Antibody Fv variants against a colicin D immunity protein domain

The starting design was an antibody Fv, made of heavy (HC) and light (LC) variable domains, set against a bacterial colicin D immunity protein domain-containing protein. All structures here were computed, and every binding outcome is a prediction from a modelled interface, not a measurement.

Target sequence: MNLNEFKDCLAKIRENKENRAAQVQNFQNKIWNDEFDNMPENEKEILRTLAYDLDYYEPAQELRSEDPSYYGDERLVLEIEKVLSLL

Starting design: VH: QVQLQQSGAELVKPGASVKLSCKASGYDFTKSIIYWVKQRPGQGLEWIGEILPSEDITNFNEKFKSKATLTVDKSSSTAYMQLSSLTSEDSAVYYCTRMSNDDYWGQGTLVTVSA VL: DIQMTQSPASLSVSVGETVTITCRASENLGAFPAWYQQKQGKSPQLLVYATSKLADGVPSRFSGSGSGTQYSLKINSLQSEDFGSYYCQHISGEIMTFGGGTKLEIK

A model of the two together, with the target as the first chain:
Amino acid sequence: MNLNEFKDCLAKIRENKENRAAQVQNFQNKIWNDEFDNMPENEKEILRTLAYDLDYYEPAQELRSEDPSYYGDERLVLEIEKVLSLL
Amino acid sequence: QVQLQQSGAELVKPGASVKLSCKASGYDFTKSIIYWVKQRPGQGLEWIGEILPSEDITNFNEKFKSKATLTVDKSSSTAYMQLSSLTSEDSAVYYCTRMSNDDYWGQGTLVTVSA
Amino acid sequence: DIQMTQSPASLSVSVGETVTITCRASENLGAFPAWYQQKQGKSPQLLVYATSKLADGVPSRFSGSGSGTQYSLKINSLQSEDFGSYYCQHISGEIMTFGGGTKLEIK
Repeated sequence: MNLNEFKDCLAKIRENKENRAAQVQNFQNKIWNDEFDNMPENEKEILRTLAYDLDYYEPAQELRSEDPSYYGDERLVLEIEKVLSLL
Repeated sequence: QVQLQQSGAELVKPGASVKLSCKASGYDFTKSIIYWVKQRPGQGLEWIGEILPSEDITNFNEKFKSKATLTVDKSSSTAYMQLSSLTSEDSAVYYCTRMSNDDYWGQGTLVTVSA
Repeated sequence: DIQMTQSPASLSVSVGETVTITCRASENLGAFPAWYQQKQGKSPQLLVYATSKLADGVPSRFSGSGSGTQYSLKINSLQSEDFGSYYCQHISGEIMTFGGGTKLEIK
């Protein structure tokens, strides 16, 4: 995927409330499989940083329980907006 | 051109509240996070909180959760911060900013809390 | 929470010198750190974002670097307009944190 395709992927995660967990996993898999196409190293590192942080995304509040490291949809949207502002 | 125009200086008494404004122009206000930053005289920068106007999603520095309230008016492209129960510790310049790769800061609003 | 320790707190230097300002974090910040300049009585201005990218209009004598928990701002061949305060910053969905600042003064 090129940079614009990754930006579109992130925008869809931000906008589509229904399949976010699956879309987040799909995004992470593309990062872990090094599926970058003509991408500068700095942008790869921005996307990798996001992919690491998304390990703590858990949409089910009951599964977030007492660990404040895990976060839900509201923080996910903020994280994505902040990453998009850097790309 | 992008601008963040902040409201004028405030002189207020301890225990009062104040509502500061930050009017955005030159971009789609609903698409960017607005951040609020405090700077006491001769001191560093301190993050208060942030708001995403399209979703009304806020996030706060824990220190300011009970001090600050963030709101927006999308029709006027204006962000607001209300500071409550003011003390001398709240005397500072307050900035609004749209942090991004093309950085824009308001000019700052001086709040002075004086008996 | 993430703590950022910035050093030095102040420097007294001459025009034409090269300086390095360092920021250390309590945890890995990835590619997100930024650097701001603030001149007396003015709003902060972005110099560097995403660790090493220069903001528009910033002279090439400024450079950012780092990874993990340590980040640096380097200013080559200081000019008279470079004196002021400098802040490292990180930004995430949970927390924005500024370093304590570095005041750069003319010798």

Numbering runs sequentially along each chain, without an antibody scheme. Binder residues carry HC or LC; all others belong to the target.

The Fv lay across two helical stretches. HC Ile33 and HC Ile57 covered target Leu78 and its neighbours, while HC Glu50 formed a salt bridge with target Lys82. LC CDR-L1 and CDR-L2 met the stretch from target Asn42 to Thr49, and CDR-L3 reached target Arg75, Glu79 and Lys82. Each variant was compared with the reference, the best design up to that point.

1. LC p.Lys53Asn was predicted to be beneficial. In CDR-L2, the lysine had rested against target Asn42 and formed a salt bridge with target Glu43. Asparagine gave up the bridge and hydrogen-bonded to Asn42, suggesting that a short amide suited this polar spot better than a long, flexible cation. Elsewhere, HC Ser100 gained contact with target Ser85, and HC Asn101 with target Leu86. This variant became the reference.

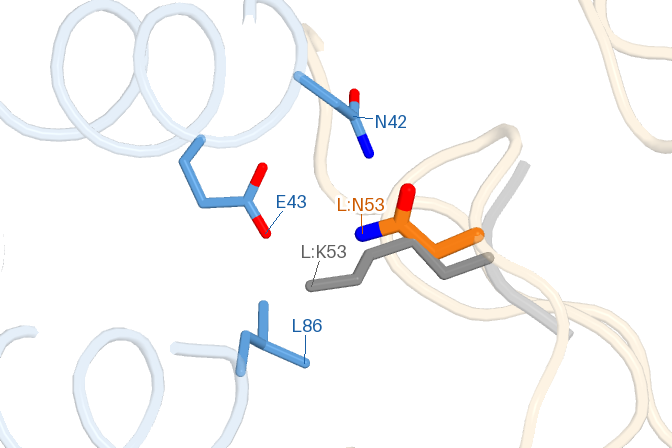
LC p.Lys53Asn beside target Asn42, Glu43 and Leu86, with the old side chain gray, the new one orange and target residues blue. These views use one predicted model apiece and draw its polar contacts as dashes; only those that persist from model to model count as bonds in the text.

2. With HC p.Asn101Asp, predicted binding was much weaker. The CDR-H3 asparagine had made a backbone-to-backbone hydrogen bond with target Ser85 and leaned on target Leu86. The variant could not be placed reliably, so its contacts were unknown. Aspartate is nearly the same size, which pointed to charge: it may have been repelled by the nearby carbonyls and terminal carboxylate of the modelled target chain. The swap was dropped.

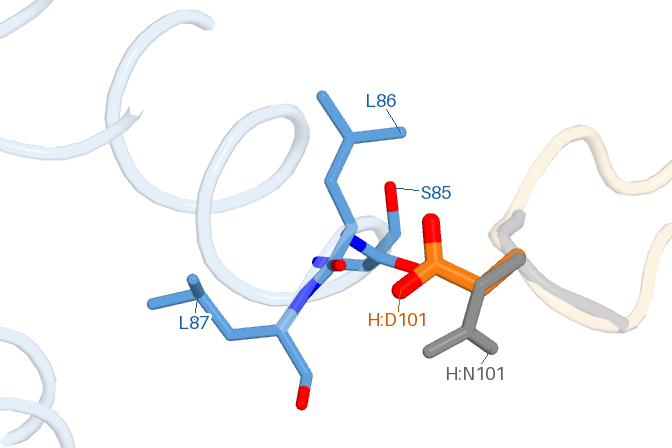
HC p.Asn101Asp, laid onto the earlier design's pose, with target Ser85, Leu86 and Leu87.

3. LC p.Glu94Ala was predicted to be neutral. Alanine at this CDR-L3 position still touched target Arg75 but could not keep the glutamate's salt bridge to it. The backbone hydrogen bond from LC Ser92 to target Lys82 also disappeared. The bridge apparently contributed little, as often happens when water competes for both charges. The reference stayed as it was.

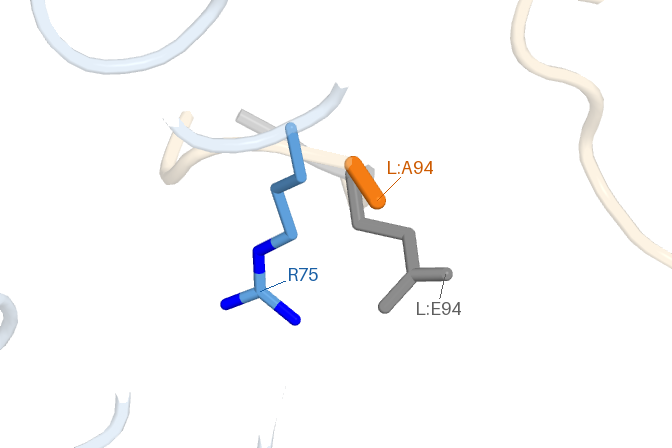
LC p.Glu94Ala with target Arg75.

4. HC p.Met99Leu was predicted to be tolerated, with no gain. The CDR-H3 methionine had only grazed target Ser85, whereas leucine settled against target Lys82. Meanwhile, HC Ser100 lost its contact with target Ser85, and HC Asn101 its contact with target Leu86. The gain and the losses may have cancelled, and the swap was not kept.

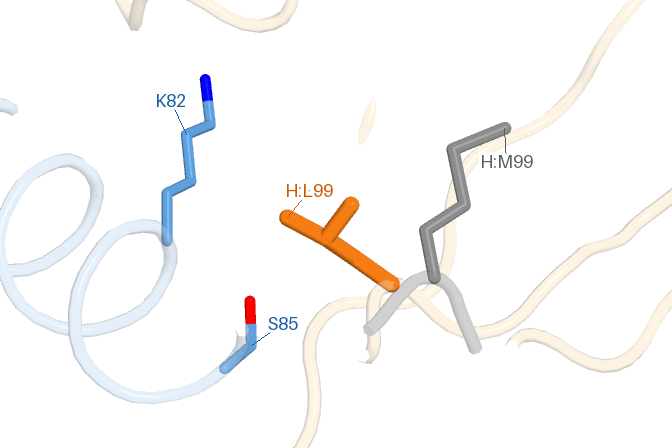
HC p.Met99Leu with target Lys82 and Ser85.

5. The variant with HC p.Lys31Asp was expected to be a stronger binder. Both the old and the new CDR-H1 side chain made only marginal contact with target Glu81, so the contacts did not explain the result. Nor did simple charge pairing, which would have favored lysine near a glutamate. The aspartate was carried into the new reference.

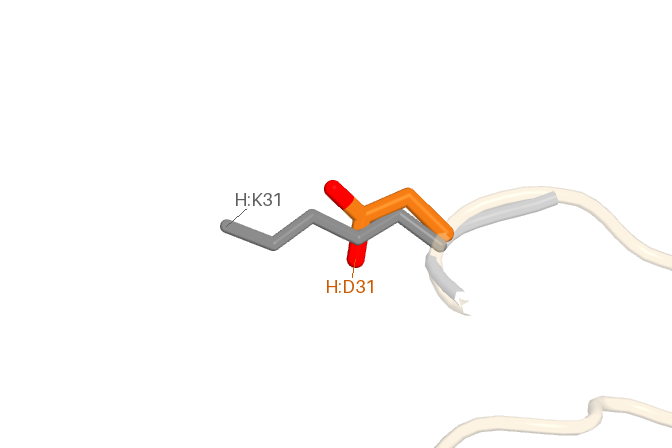
HC p.Lys31Asp, with no target residue close enough to be drawn.

6. LC p.Tyr49Pro was predicted to be severely damaging. In the reference, this framework tyrosine just before CDR-L2 only brushed target Leu86, and the variant yielded no trustworthy complex. So light a contact seemed too little to account for the loss. More plausibly, proline, with its constrained backbone and no amide hydrogen, distorted the strand supporting the loop. Tyrosine was retained.

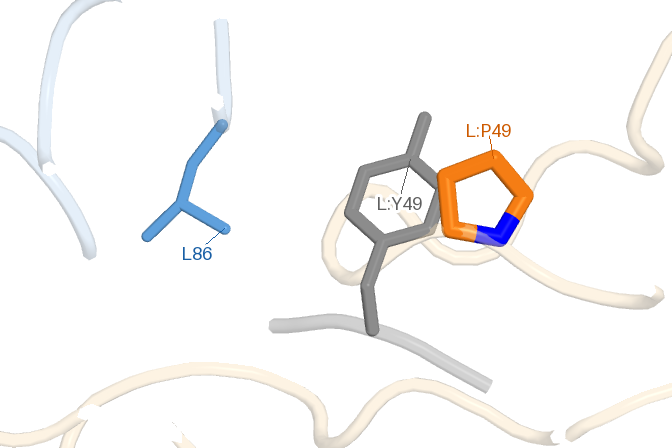
LC p.Tyr49Pro with target Leu86.

7. Together, HC p.Asn101Lys and LC p.Ala31Pro were predicted to be advantageous. The CDR-H3 lysine kept the backbone bond to target Ser85 and, in place of the Leu86 contact, lay along target Leu87 and hydrogen-bonded to its backbone. A positive group plausibly suited the chain end where aspartate had fared poorly. In CDR-L1, proline stayed against target Glu45 and Ile46 and replaced alanine's backbone bond to target Thr49 with packing. Contacts lapsed between HC Tyr35 and target Lys82, LC Phe32 and target Val83, and LC Ala50 and target Ile46. Both swaps entered the reference, though neither could be credited alone.

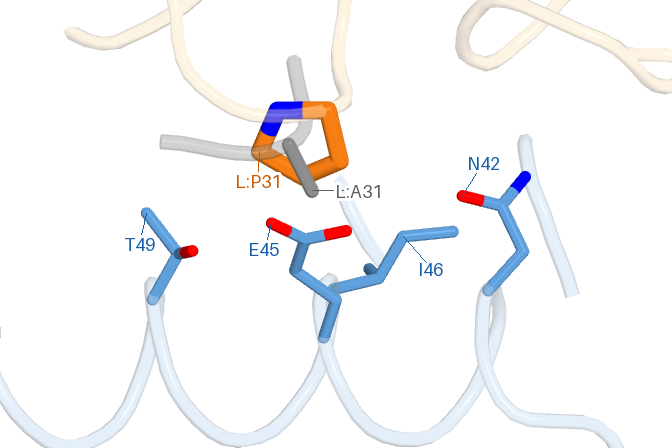
LC p.Ala31Pro with target Asn42, Glu45, Ile46 and Thr49.

8. Predicted binding was stronger with LC p.Ile91Asn. The CDR-L3 isoleucine had offered target Lys82 only a nonpolar surface. Asparagine preserved the contact and added a hydrogen bond. A lysine enclosed by an interface needs polar partners to replace water, and the amide probably supplied one. This became the reference.

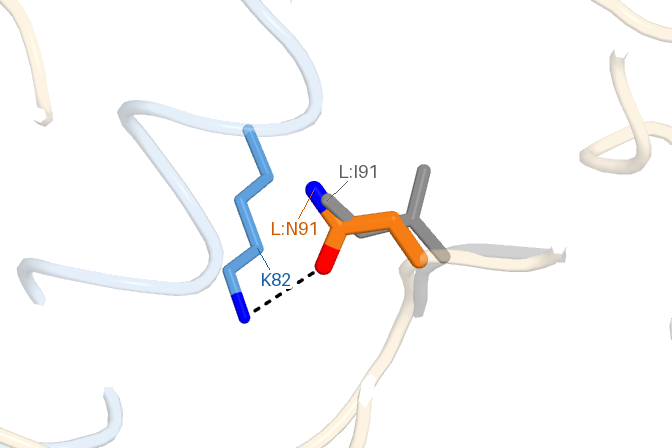
LC p.Ile91Asn with target Lys82.

9. The pair HC p.Ser32His and LC p.Thr51Ala was predicted to be neutral. In CDR-H1, histidine reached target Glu81 with a hydrogen bond, where serine had made no lasting contact. Neither threonine nor alanine at the CDR-L2 position engaged the target consistently. The new bond brought no net benefit in this combination, and neither swap was kept.

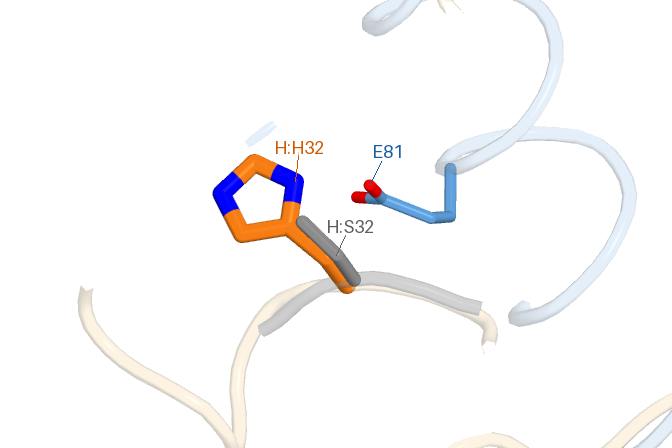
HC p.Ser32His with target Glu81.

10. HC p.Glu55Asp combined with HC p.Ile57Glu was predicted to be strongly deleterious. In CDR-H2, the original glutamate had only skimmed target Val77, but the isoleucine had covered target Glu74, Val77 and Leu78. No dependable binding arrangement emerged for the variant. Putting a carboxylate against nonpolar residues and beside another acid was a likely cause, although the swaps were not tested separately. Both were discarded.

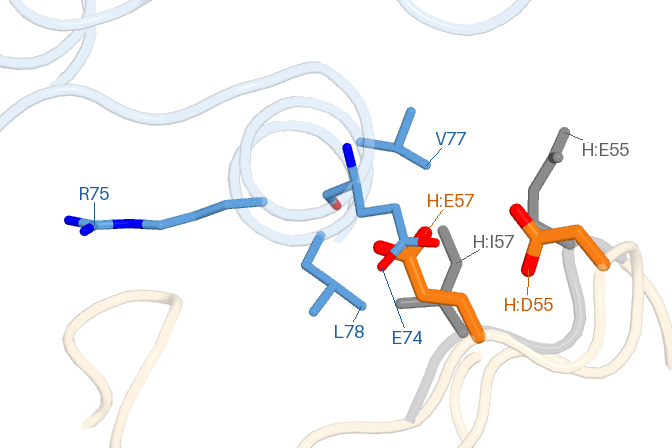
HC p.Ile57Glu and HC p.Glu55Asp, laid onto the earlier design's pose, with target Glu74, Arg75, Val77 and Leu78.

11. On its own, HC p.Ser32His left predicted binding about the same. Histidine again formed the hydrogen bond to target Glu81 that serine lacked. This made it unlikely that the LC swap in variant 9 had masked a gain; the bond may simply have been worth no more than the bonds to water it replaced. The reference was unchanged.

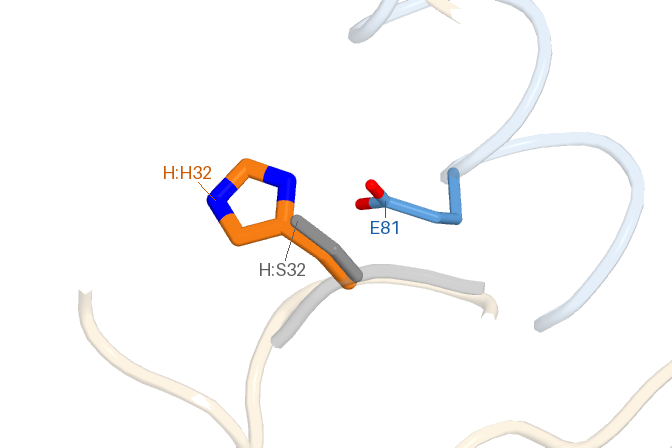
HC p.Ser32His with target Glu81.

12. HC p.Met99Ile was predicted to be tolerated but no better. Like methionine, isoleucine made only glancing contact with target Ser85. Taken with the leucine result, this suggested that the CDR-H3 position accepted similarly sized nonpolar side chains interchangeably. Methionine stayed.

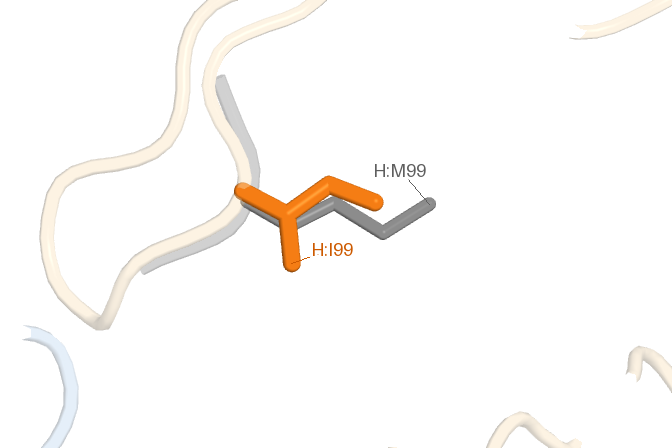
HC p.Met99Ile, with no target residue near enough to be drawn.

13. Pairing HC p.Met99Ile with LC p.Glu94Asp was also predicted to be neutral. The isoleucine again remained at the fringe of target Ser85. The shorter aspartate lay against target Arg75, as the glutamate did, with neither showing a salt bridge in this comparison. Side-chain length seemed to matter little there, and the pair was set aside.

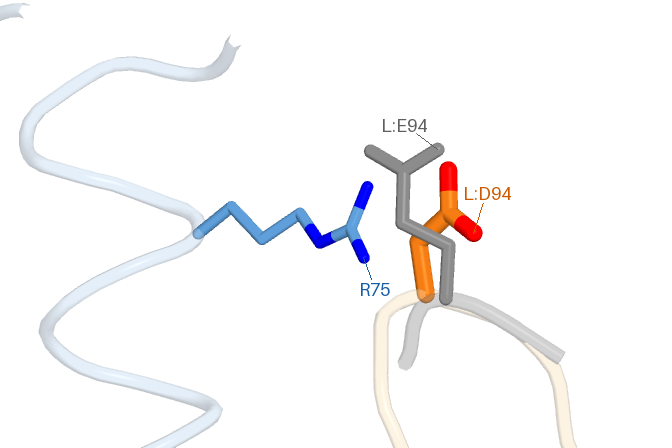
LC p.Glu94Asp with target Arg75.

14. The variant carrying LC p.Pro33Leu and LC p.Ile95Ser was expected to be a stronger binder. Neither position, in CDR-L1 and CDR-L3 respectively, held a persistent target contact before or after. Nearby, however, LC Phe32 regained target Val83, LC Ala50 regained target Ile46, and LC Ser52 formed a hydrogen bond to target Asn42. The effect was probably indirect, through the seating of the loops, and could not be assigned to either swap. Both were carried forward.

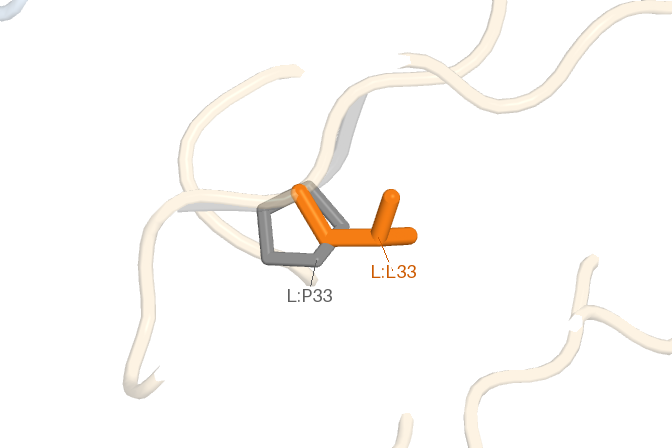
LC p.Pro33Leu, with no target residue close enough to be drawn.

15. HC p.Asp31Ser made no appreciable difference to predicted binding. Serine, like aspartate, was at the very edge of target Glu81's reach. The gain in variant 5 may therefore have come from removing lysine more than from adding negative charge. Aspartate remained in the reference.

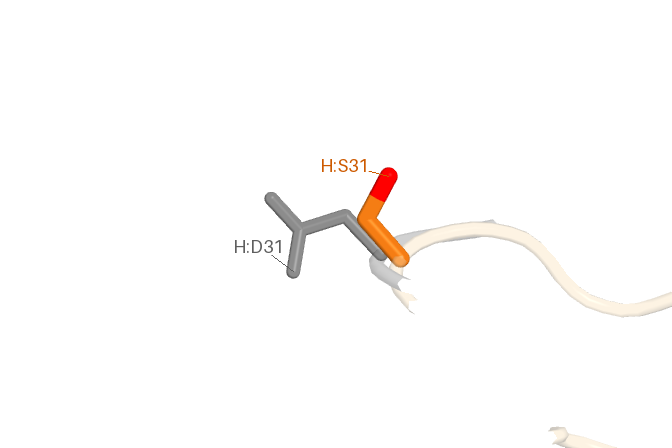
HC p.Asp31Ser, with no target residue near enough to be drawn.

16. LC p.Thr51Ala with LC p.Glu94Tyr was predicted to be neutral. The CDR-L2 position again stayed clear of steady involvement with the target. Tyrosine rested against target Arg75 without the salt bridge that glutamate made in this reference, further suggesting that the charge pair was dispensable. Neither swap was adopted.

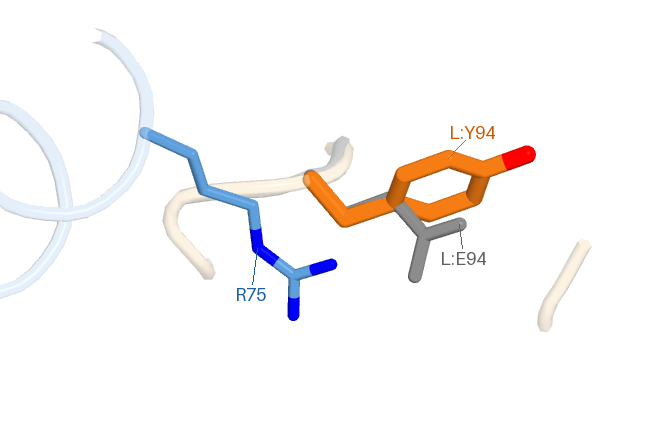
LC p.Glu94Tyr with target Arg75.

Variant 14 was the best overall, with a confidently modelled interface and far stronger predicted binding than the start. It carried HC p.Lys31Asp and p.Asn101Lys, together with LC p.Ala31Pro, p.Pro33Leu, p.Lys53Asn, p.Ile91Asn and p.Ile95Ser.

Final design: VH: QVQLQQSGAELVKPGASVKLSCKASGYDFTDSIIYWVKQRPGQGLEWIGEILPSEDITNFNEKFKSKATLTVDKSSSTAYMQLSSLTSEDSAVYYCTRMSKDDYWGQGTLVTVSA VL: DIQMTQSPASLSVSVGETVTITCRASENLGPFLAWYQQKQGKSPQLLVYATSNLADGVPSRFSGSGSGTQYSLKINSLQSEDFGSYYCQHNSGESMTFGGGTKLEIK

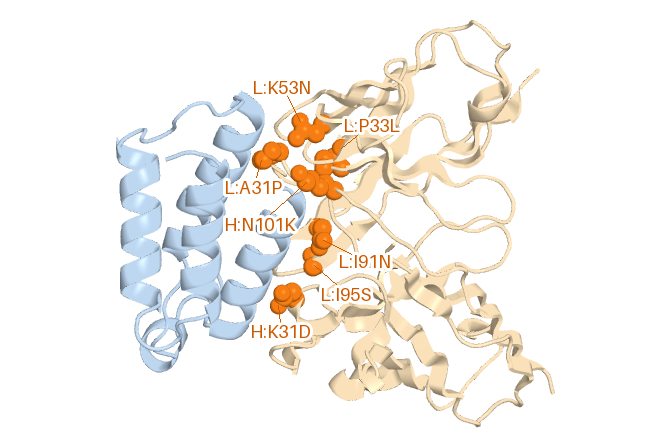
The whole final complex, with the target pale blue, the binder pale orange and the side chains that differ from the start as orange spheres.

The predictions favored a binder that surrounded target Lys82 with polar partners (HC Glu50, LC Asn91 and the LC Ser92 backbone), flanked by HC Ile33 and HC Tyr35. Nonpolar cover completed the core, with HC Ile57 over target Val77 and Leu78, and LC Phe32 over target Ile46, Val83 and Leu86. Short hydrogen-bonding side chains suited target Asn42 and Glu43, notably LC Asn53, which reached both in the final model. HC Lys101 at the target's chain end and LC Pro31 against target Ile46 were favored as a pair, as were LC Leu33 and LC Ser95 behind the contact surface. At HC position 31, aspartate or serine appeared preferable to lysine.

Little was predicted to come from a new hydrogen bond to target Glu81, or from varying HC Met99 or the side chain facing target Arg75. The changes to avoid were aspartate at HC position 101, proline at LC framework position 49, and the CDR-H2 pair that replaced HC Ile57 with an acid.